# Reshaping a nanobody against an anti-sigma factor antagonist

The target was an anti-sigma factor antagonist from Nocardiaceae: MPDSSSGPRFEIEVEAFGSTSVVTVIGDIDMTTTESFRSAIESALTASPTALVVDFTEVGFLGTSAMTVLVSAHDRVGEETSILVVANKPATRRPFELAGLTDVLSVHSTRTSAVESAQGSGPGTD

The starting nanobody, numbered sequentially along its chain, was: EVQLVESGGGVVQPGGSLRLSCVASRIISDDDIFAWYRQTPGNQRDWLATIVLERSTFYADSVKGRFTVSRDNAKNTVYLQMNSLRPEDTALYYCRDNDGEYWGQGTLVTVSS

Predicted structure:
Amino acid sequence: MPDSSSGPRFEIEVEAFGSTSVVTVIGDIDMTTTESFRSAIESALTASPTALVVDFTEVGFLGTSAMTVLVSAHDRVGEETSILVVANKPATRRPFELAGLTDVLSVHSTRTSAVESAQGSGPGTD
Amino acid sequence: EVQLVESGGGVVQPGGSLRLSCVASRIISDDDIFAWYRQTPGNQRDWLATIVLERSTFYADSVKGRFTVSRDNAKNTVYLQMNSLRPEDTALYYCRDNDGEYWGQGTLVTVSS
């Protein structure tokens, strides 16, 4: 058995639910984990989803680099993919609020709210 | 930690323009997120505008179309161009990097008829 008692845990899971990709992050996003996070976001967008839900529920620290990754993704995909964020703690929600990004990245308190918003009320929603 | 110093405030007539500057104490890069805020006495600071990366800009509804945030990394400076100013824009204006924990002294803008 490897030594599992060392270092903080960092895990990313990418899942697809129809045309929605969900990226779930466990642990902290800082300078040591940013590239893993960036790679997961790029991987999730390869399928050209209509929505990308990024779930920070199990994230303890959200560094500025995480927001830069998401804004860069938002700029690249434009209107073809909606980017939604699940952030239910002050440590993950406050950075988006301070930067005025809660409407741009569609910040939600629960995964259910984000996924329902991603599926919308039908075609034609901007 | 980046220290930011605001300047460019002054007294201006309604409909006028001002450009505020926010000079950083060290080299800034596109990985830094900068935002402008304002505060009137007795109220919390209100977010106004954010710049992410080179040109990804976002604005509060109250200033959209009138204010433009920009950056010049070579001069370690972030700008807020304010046009079509109104008396309700009278406030103390602050800039801040998103990781920072400090507020500067701000720069006062007075729009008086």

Nothing here was measured: the structures and outcomes alike are a model's predictions.

## The CDR2 hydrophobic patch and CDR3

The first design changed the binder at F58Y and D99S and was, by the model, less likely to bind than the starting sequence, the initial reference. In CDR2, Y58 kept the ring's place against target V71, L101 and V104 and added a hydrogen bond to target D75. In CDR3, S99 gave up the aspartate's bond to target T64, a loss that may have outweighed the gain.

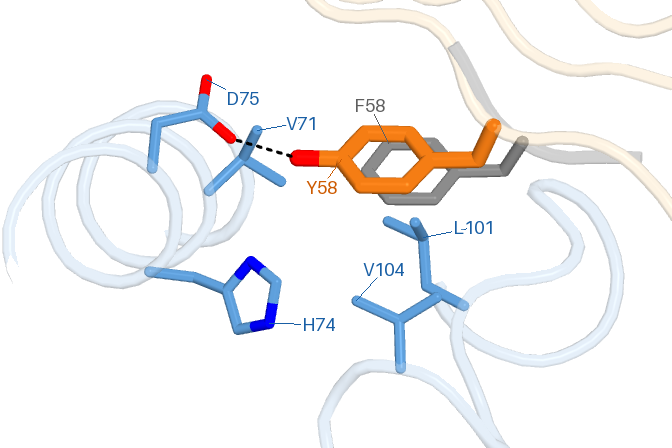
F58Y, with the old side chain in gray, the new one in orange and target residues including V71, D75 and L101 in blue. Dashes in these pictures mark polar contacts in a single prediction; the text counts only contacts that most of the models share.

V52Q, L53N, F58E and R96L together made predicted binding far less likely. In the reference, V52 and F58 had covered target V71, while L53 lay against target T68 and S72. The variant could not be placed reliably, but polar and charged groups plausibly suited this largely nonpolar surface poorly.

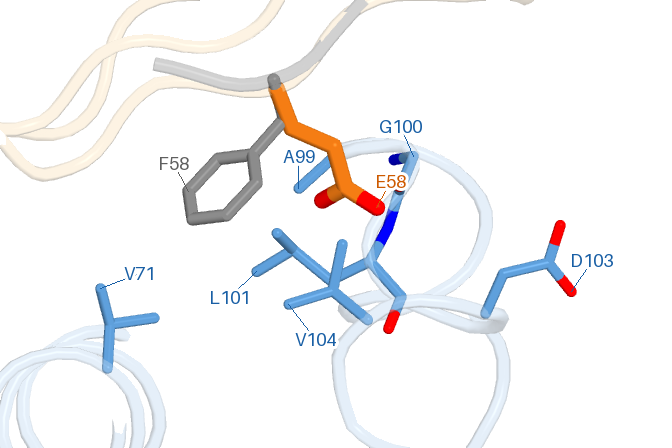
F58E, laid onto the reference pose, near target V71, L101, D103 and V104.

With I33L, T50V, F58Y and D99M, the model found binding less likely. Valine lacks threonine's hydroxyl, so binder position 50 lost its hydrogen bond to the backbone of target A99. L33 and M99 both left target T64, meeting target A99 and F61 respectively. Y58 again bonded to target D75, apparently without making up the difference.

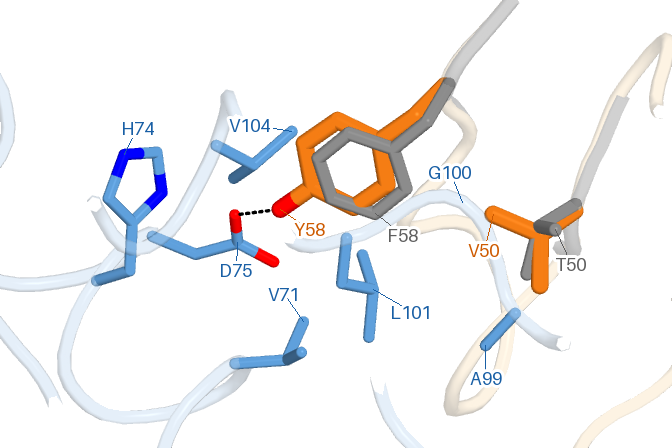
F58Y and T50V beside target V71, D75, A99 and L101.

The design carrying D31S, S56P, F58Y and D99Y was computed to be far less likely to bind, and yielded no trustworthy complex. Binder S56 had formed a hydrogen bond with target D75. Proline cannot donate that bond and restricts the backbone, which may have contributed.

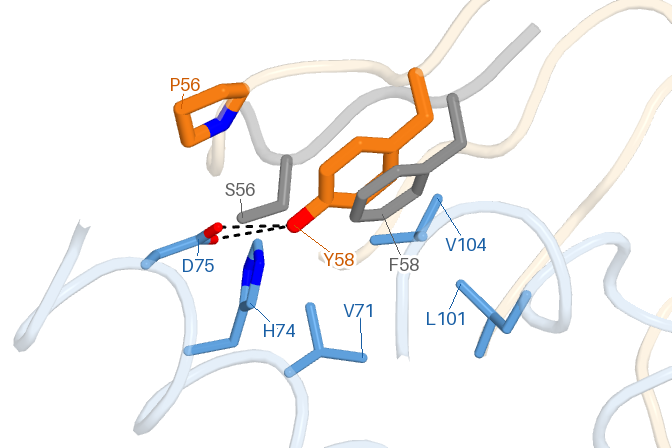
F58Y and S56P with target V71, H74 and D75.

## CDR3 and target L98 and A99

R96I and N98T, both in CDR3, made the nanobody more likely to bind in the model. The old side chains had only grazed the target, whereas I96 rested on target L98 and T98 on target L98 and A99. Binder E101 also reached target L98, and the hydrogen bond to target T64 passed from binder D99 to the backbone of D31. Better burial of the leucine and alanine probably helped. This design became the reference.

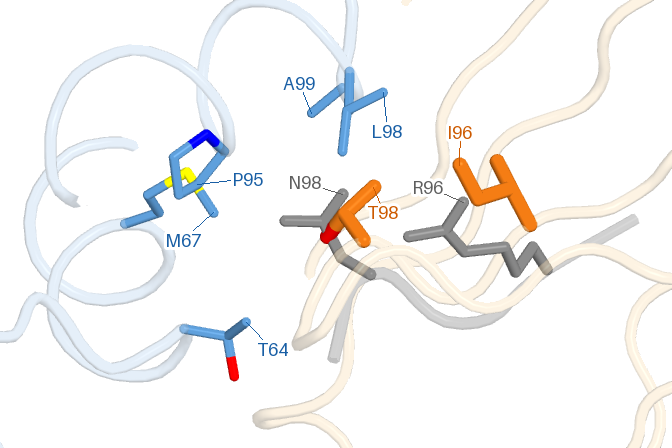
N98T and R96I facing target P95, L98 and A99.

Next came T50N and T98H, and the predicted likelihood of binding fell sharply. N50 bonded to the backbone of target A99 and G100, while H98 left target L98 and A99 to touch M67 and bond to T64. Binder D31 and D99 lost their hold on target T64, and W47 no longer lay against target A99. New hydrogen bonds seemed a poor exchange for the lost contacts.

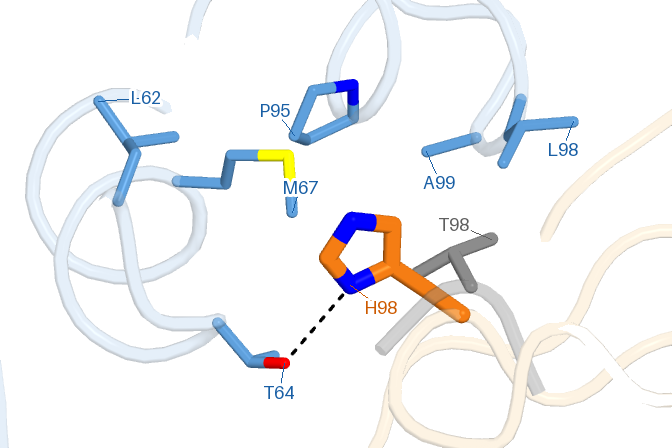
T98H among target T64, M67, L98 and A99.

## The loops around target T64 and T68

Pairing D31L with F58Y left the nanobody less likely to bind, according to the model. The backbone bond from CDR1 position 31 moved from target T64 to T68, and Y58 added its bond to target D75. These contacts did not clearly explain the decline.

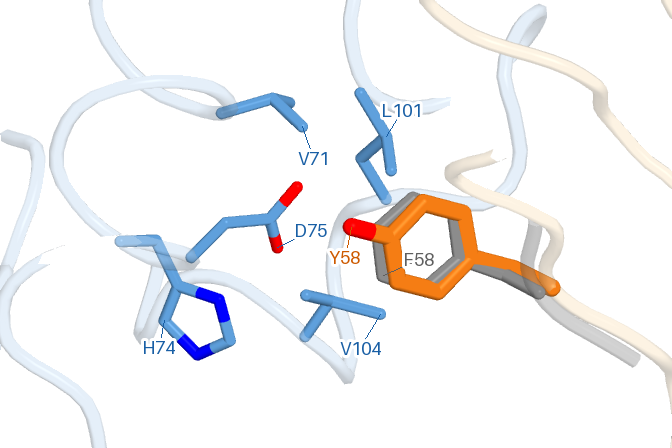
F58Y near target V71, D75 and V104.

The model rated the D31T and T50I design far less likely to bind. T31 preserved the backbone bond to target T64. I50 touched target A99 and L101 but could not bond to the A99 backbone, although framework W47 now did. The missing hydroxyl at 50 or the missing charge at 31 could have been responsible.

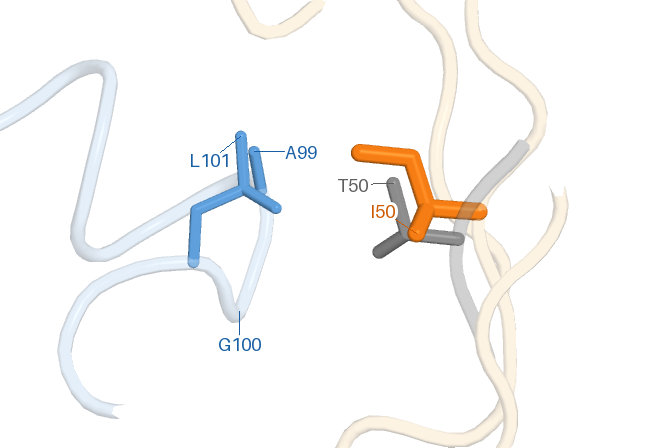
T50I beside target A99, G100 and L101.

D32F and L53H lowered the modelled chance of binding. D32 had just brushed target T64, and F32 found no lasting partner, perhaps leaving a greasy ring exposed. H53 retained the leucine's contact with target T68 but lost target S72.

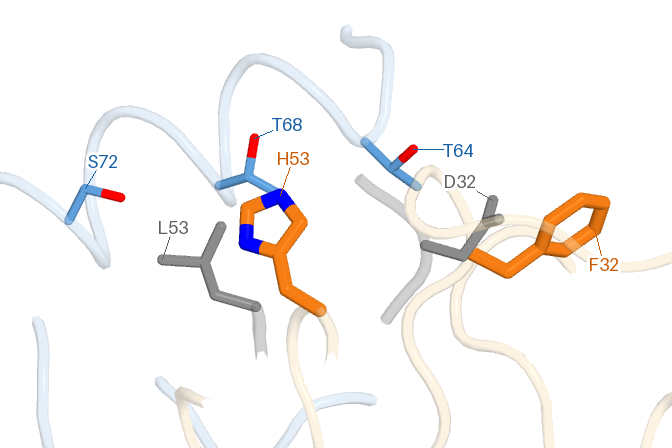
L53H and D32F with target T64, T68 and S72.

A design combining L53G, E54L, I96R and T98F was predicted to be more likely to bind. F98 lay over target L98 and A99 and bonded through its backbone to target T64. Binder D31 formed a salt bridge with target R38 and moved its backbone bond from target T64 to T68, while W47 bonded to the backbone of target A99.

There were losses too: the restored R96 only skimmed target L98, D99 left target T64, and E101 lost a salt bridge to target R94. Neither G53 nor L54 touched the target consistently. The aromatic ring may have covered the nonpolar patch better, and glycine may have let the loops settle, but no change was isolated. All four entered the new reference.

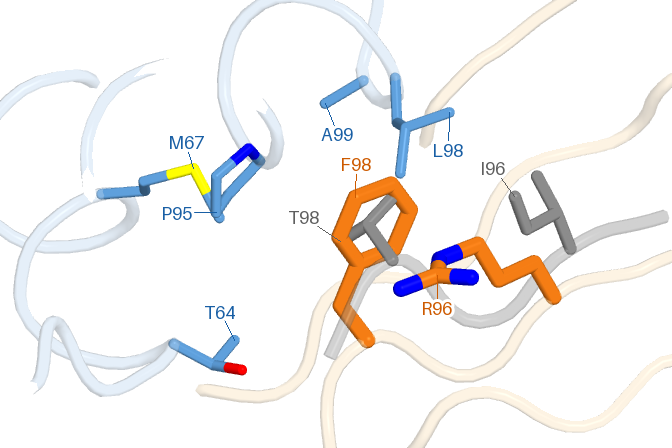
T98F and I96R against target T64, M67, L98 and A99.

## The surface between target V71 and A99

After D31N, T50S, V52I and F58W, binding was less likely by the model. S50 kept the hydrogen bond to target A99 but lost threonine's packing, and I52 matched valine's contacts. W58 spread further, bonding to the backbone of target A99 and G100. Neutral N31 forfeited the salt bridge to target R38, a plausible cost.

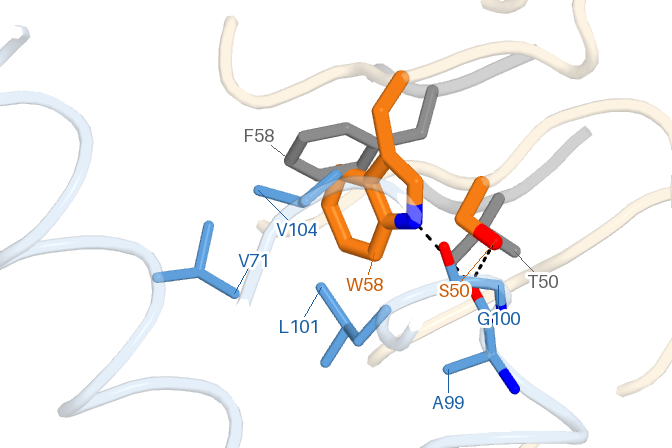
F58W and T50S near target V71, A99 and G100.

D31G, T50N, F58Y and F98L gave a design the model considered much less likely to bind. Its position on the target was uncertain, so contacts offered no explanation. The changes did remove both the charge that had faced target R38 and the ring over target L98.

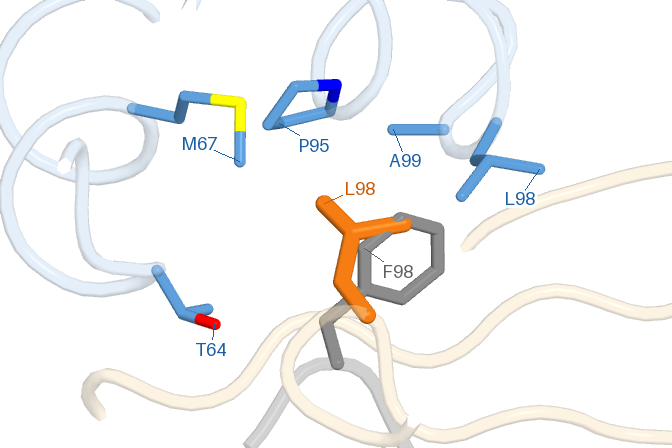
F98L with target M67, P95, L98 and A99.

For D31E, T50S, F58Y and F98Y, the computed prospect of binding dropped steeply, and no dependable arrangement emerged. Each change was conservative, which suggested that exact side-chain length and polarity mattered at one or more of these positions.

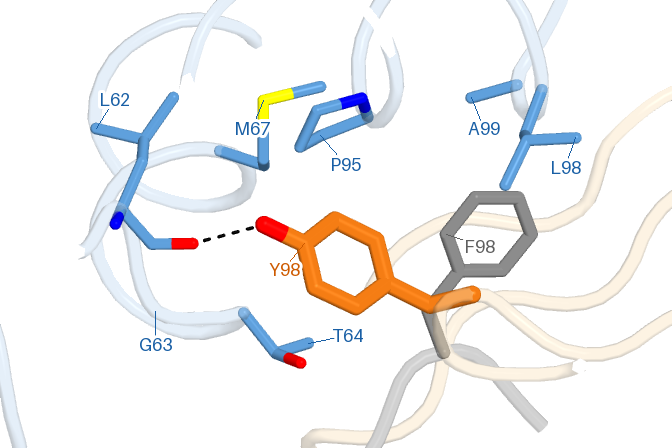
F98Y among target T64, M67, L98 and A99.

Changing V52F and F98T made binding far less likely in the prediction. F52 reached target M67, A99 and L101 but left T68, while T98 kept only target A99. Binder D31 lost its links to target R38 and T68. Threonine at 98 had served in an earlier reference, so its value probably depended on its neighbours, and the bulk at 52 may also have been costly.

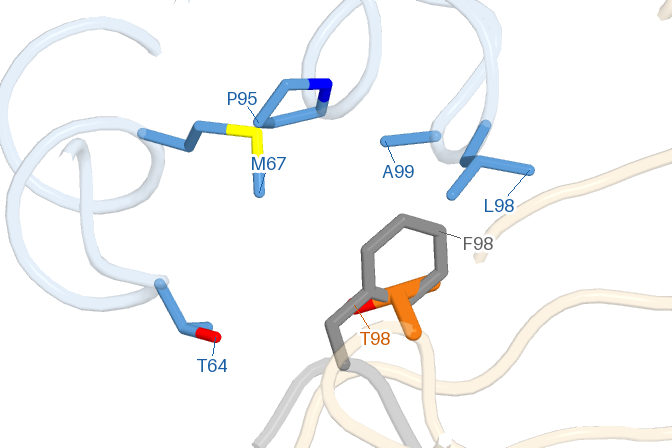
F98T beside target T64, L98 and A99.

With I33Q, F58W, R96W and F98A, the nanobody was modelled as far less likely to bind. W96 met target L98 and W58 bonded to target A99, but A98 fell out of contact and Q33 lost target M67. The binder shifted, separating D31 from target R38 and V52 from target V71. Large rings elsewhere apparently could not replace those contacts.

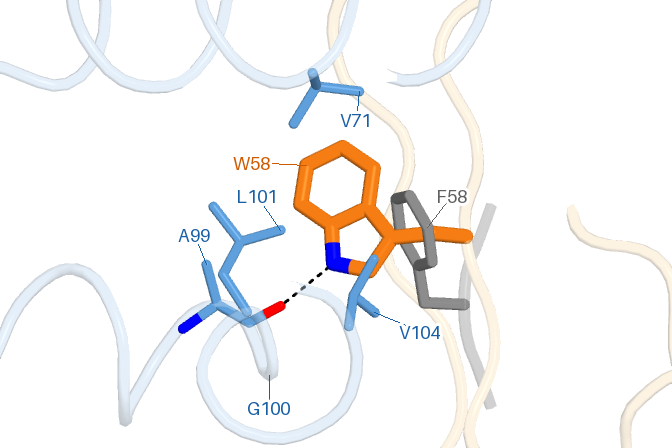
F58W near target V71, A99, L101 and V104.

The combination of I33H, T50L, V52Q and F58H was much less likely to bind, by the model, and had no convincing placement. It put polar groups where the binder had covered target M67, V71, L101 and V104, and removed the hydroxyl at 50. Either could have hurt.

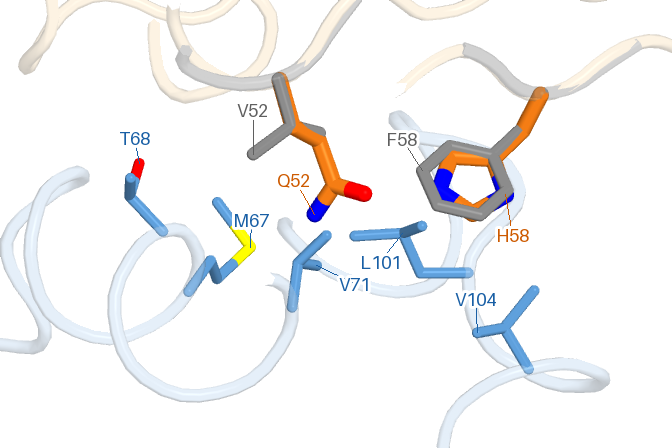
F58H and V52Q, laid onto the reference pose, with target M67, V71 and L101.

## The whole interface

The best design carried L53G, E54L and N98F relative to the start, with R96 restored, and was predicted to be far more likely to bind than the starting nanobody.

Its sequence was: EVQLVESGGGVVQPGGSLRLSCVASRIISDDDIFAWYRQTPGNQRDWLATIVGLRSTFYADSVKGRFTVSRDNAKNTVYLQMNSLRPEDTALYYCRDFDGEYWGQGTLVTVSS

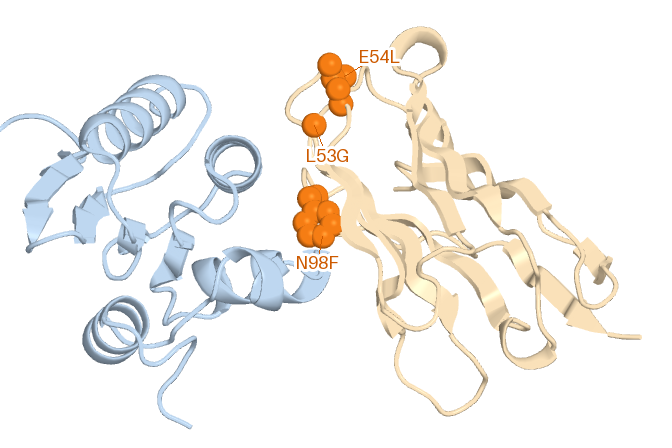
The final complex, with the target pale blue, the binder pale orange and side chains that differ from the start as orange spheres.

The predictions favored a nonpolar centre on the binder: phenylalanine at 98 over target L98 and A99, phenylalanine at 58 against target V71, L101 and V104, a compact valine at 52 on target T68 and V71, and isoleucine at 33 on target T64 and M67. Around it they favored polar anchors, with binder D31 paired to target R38, S56 bonded to target D75, and Y37, W47 and T50 bonded to the target backbone at L98 and A99. Binder positions 53 and 54 needed no direct contact.

They disfavored designs that made the centre more polar, enlarged V52, or replaced D31, T50 or F58, even when the replacement added a hydrogen bond. Because the changes always came in groups, these preferences remained inferences about individual positions.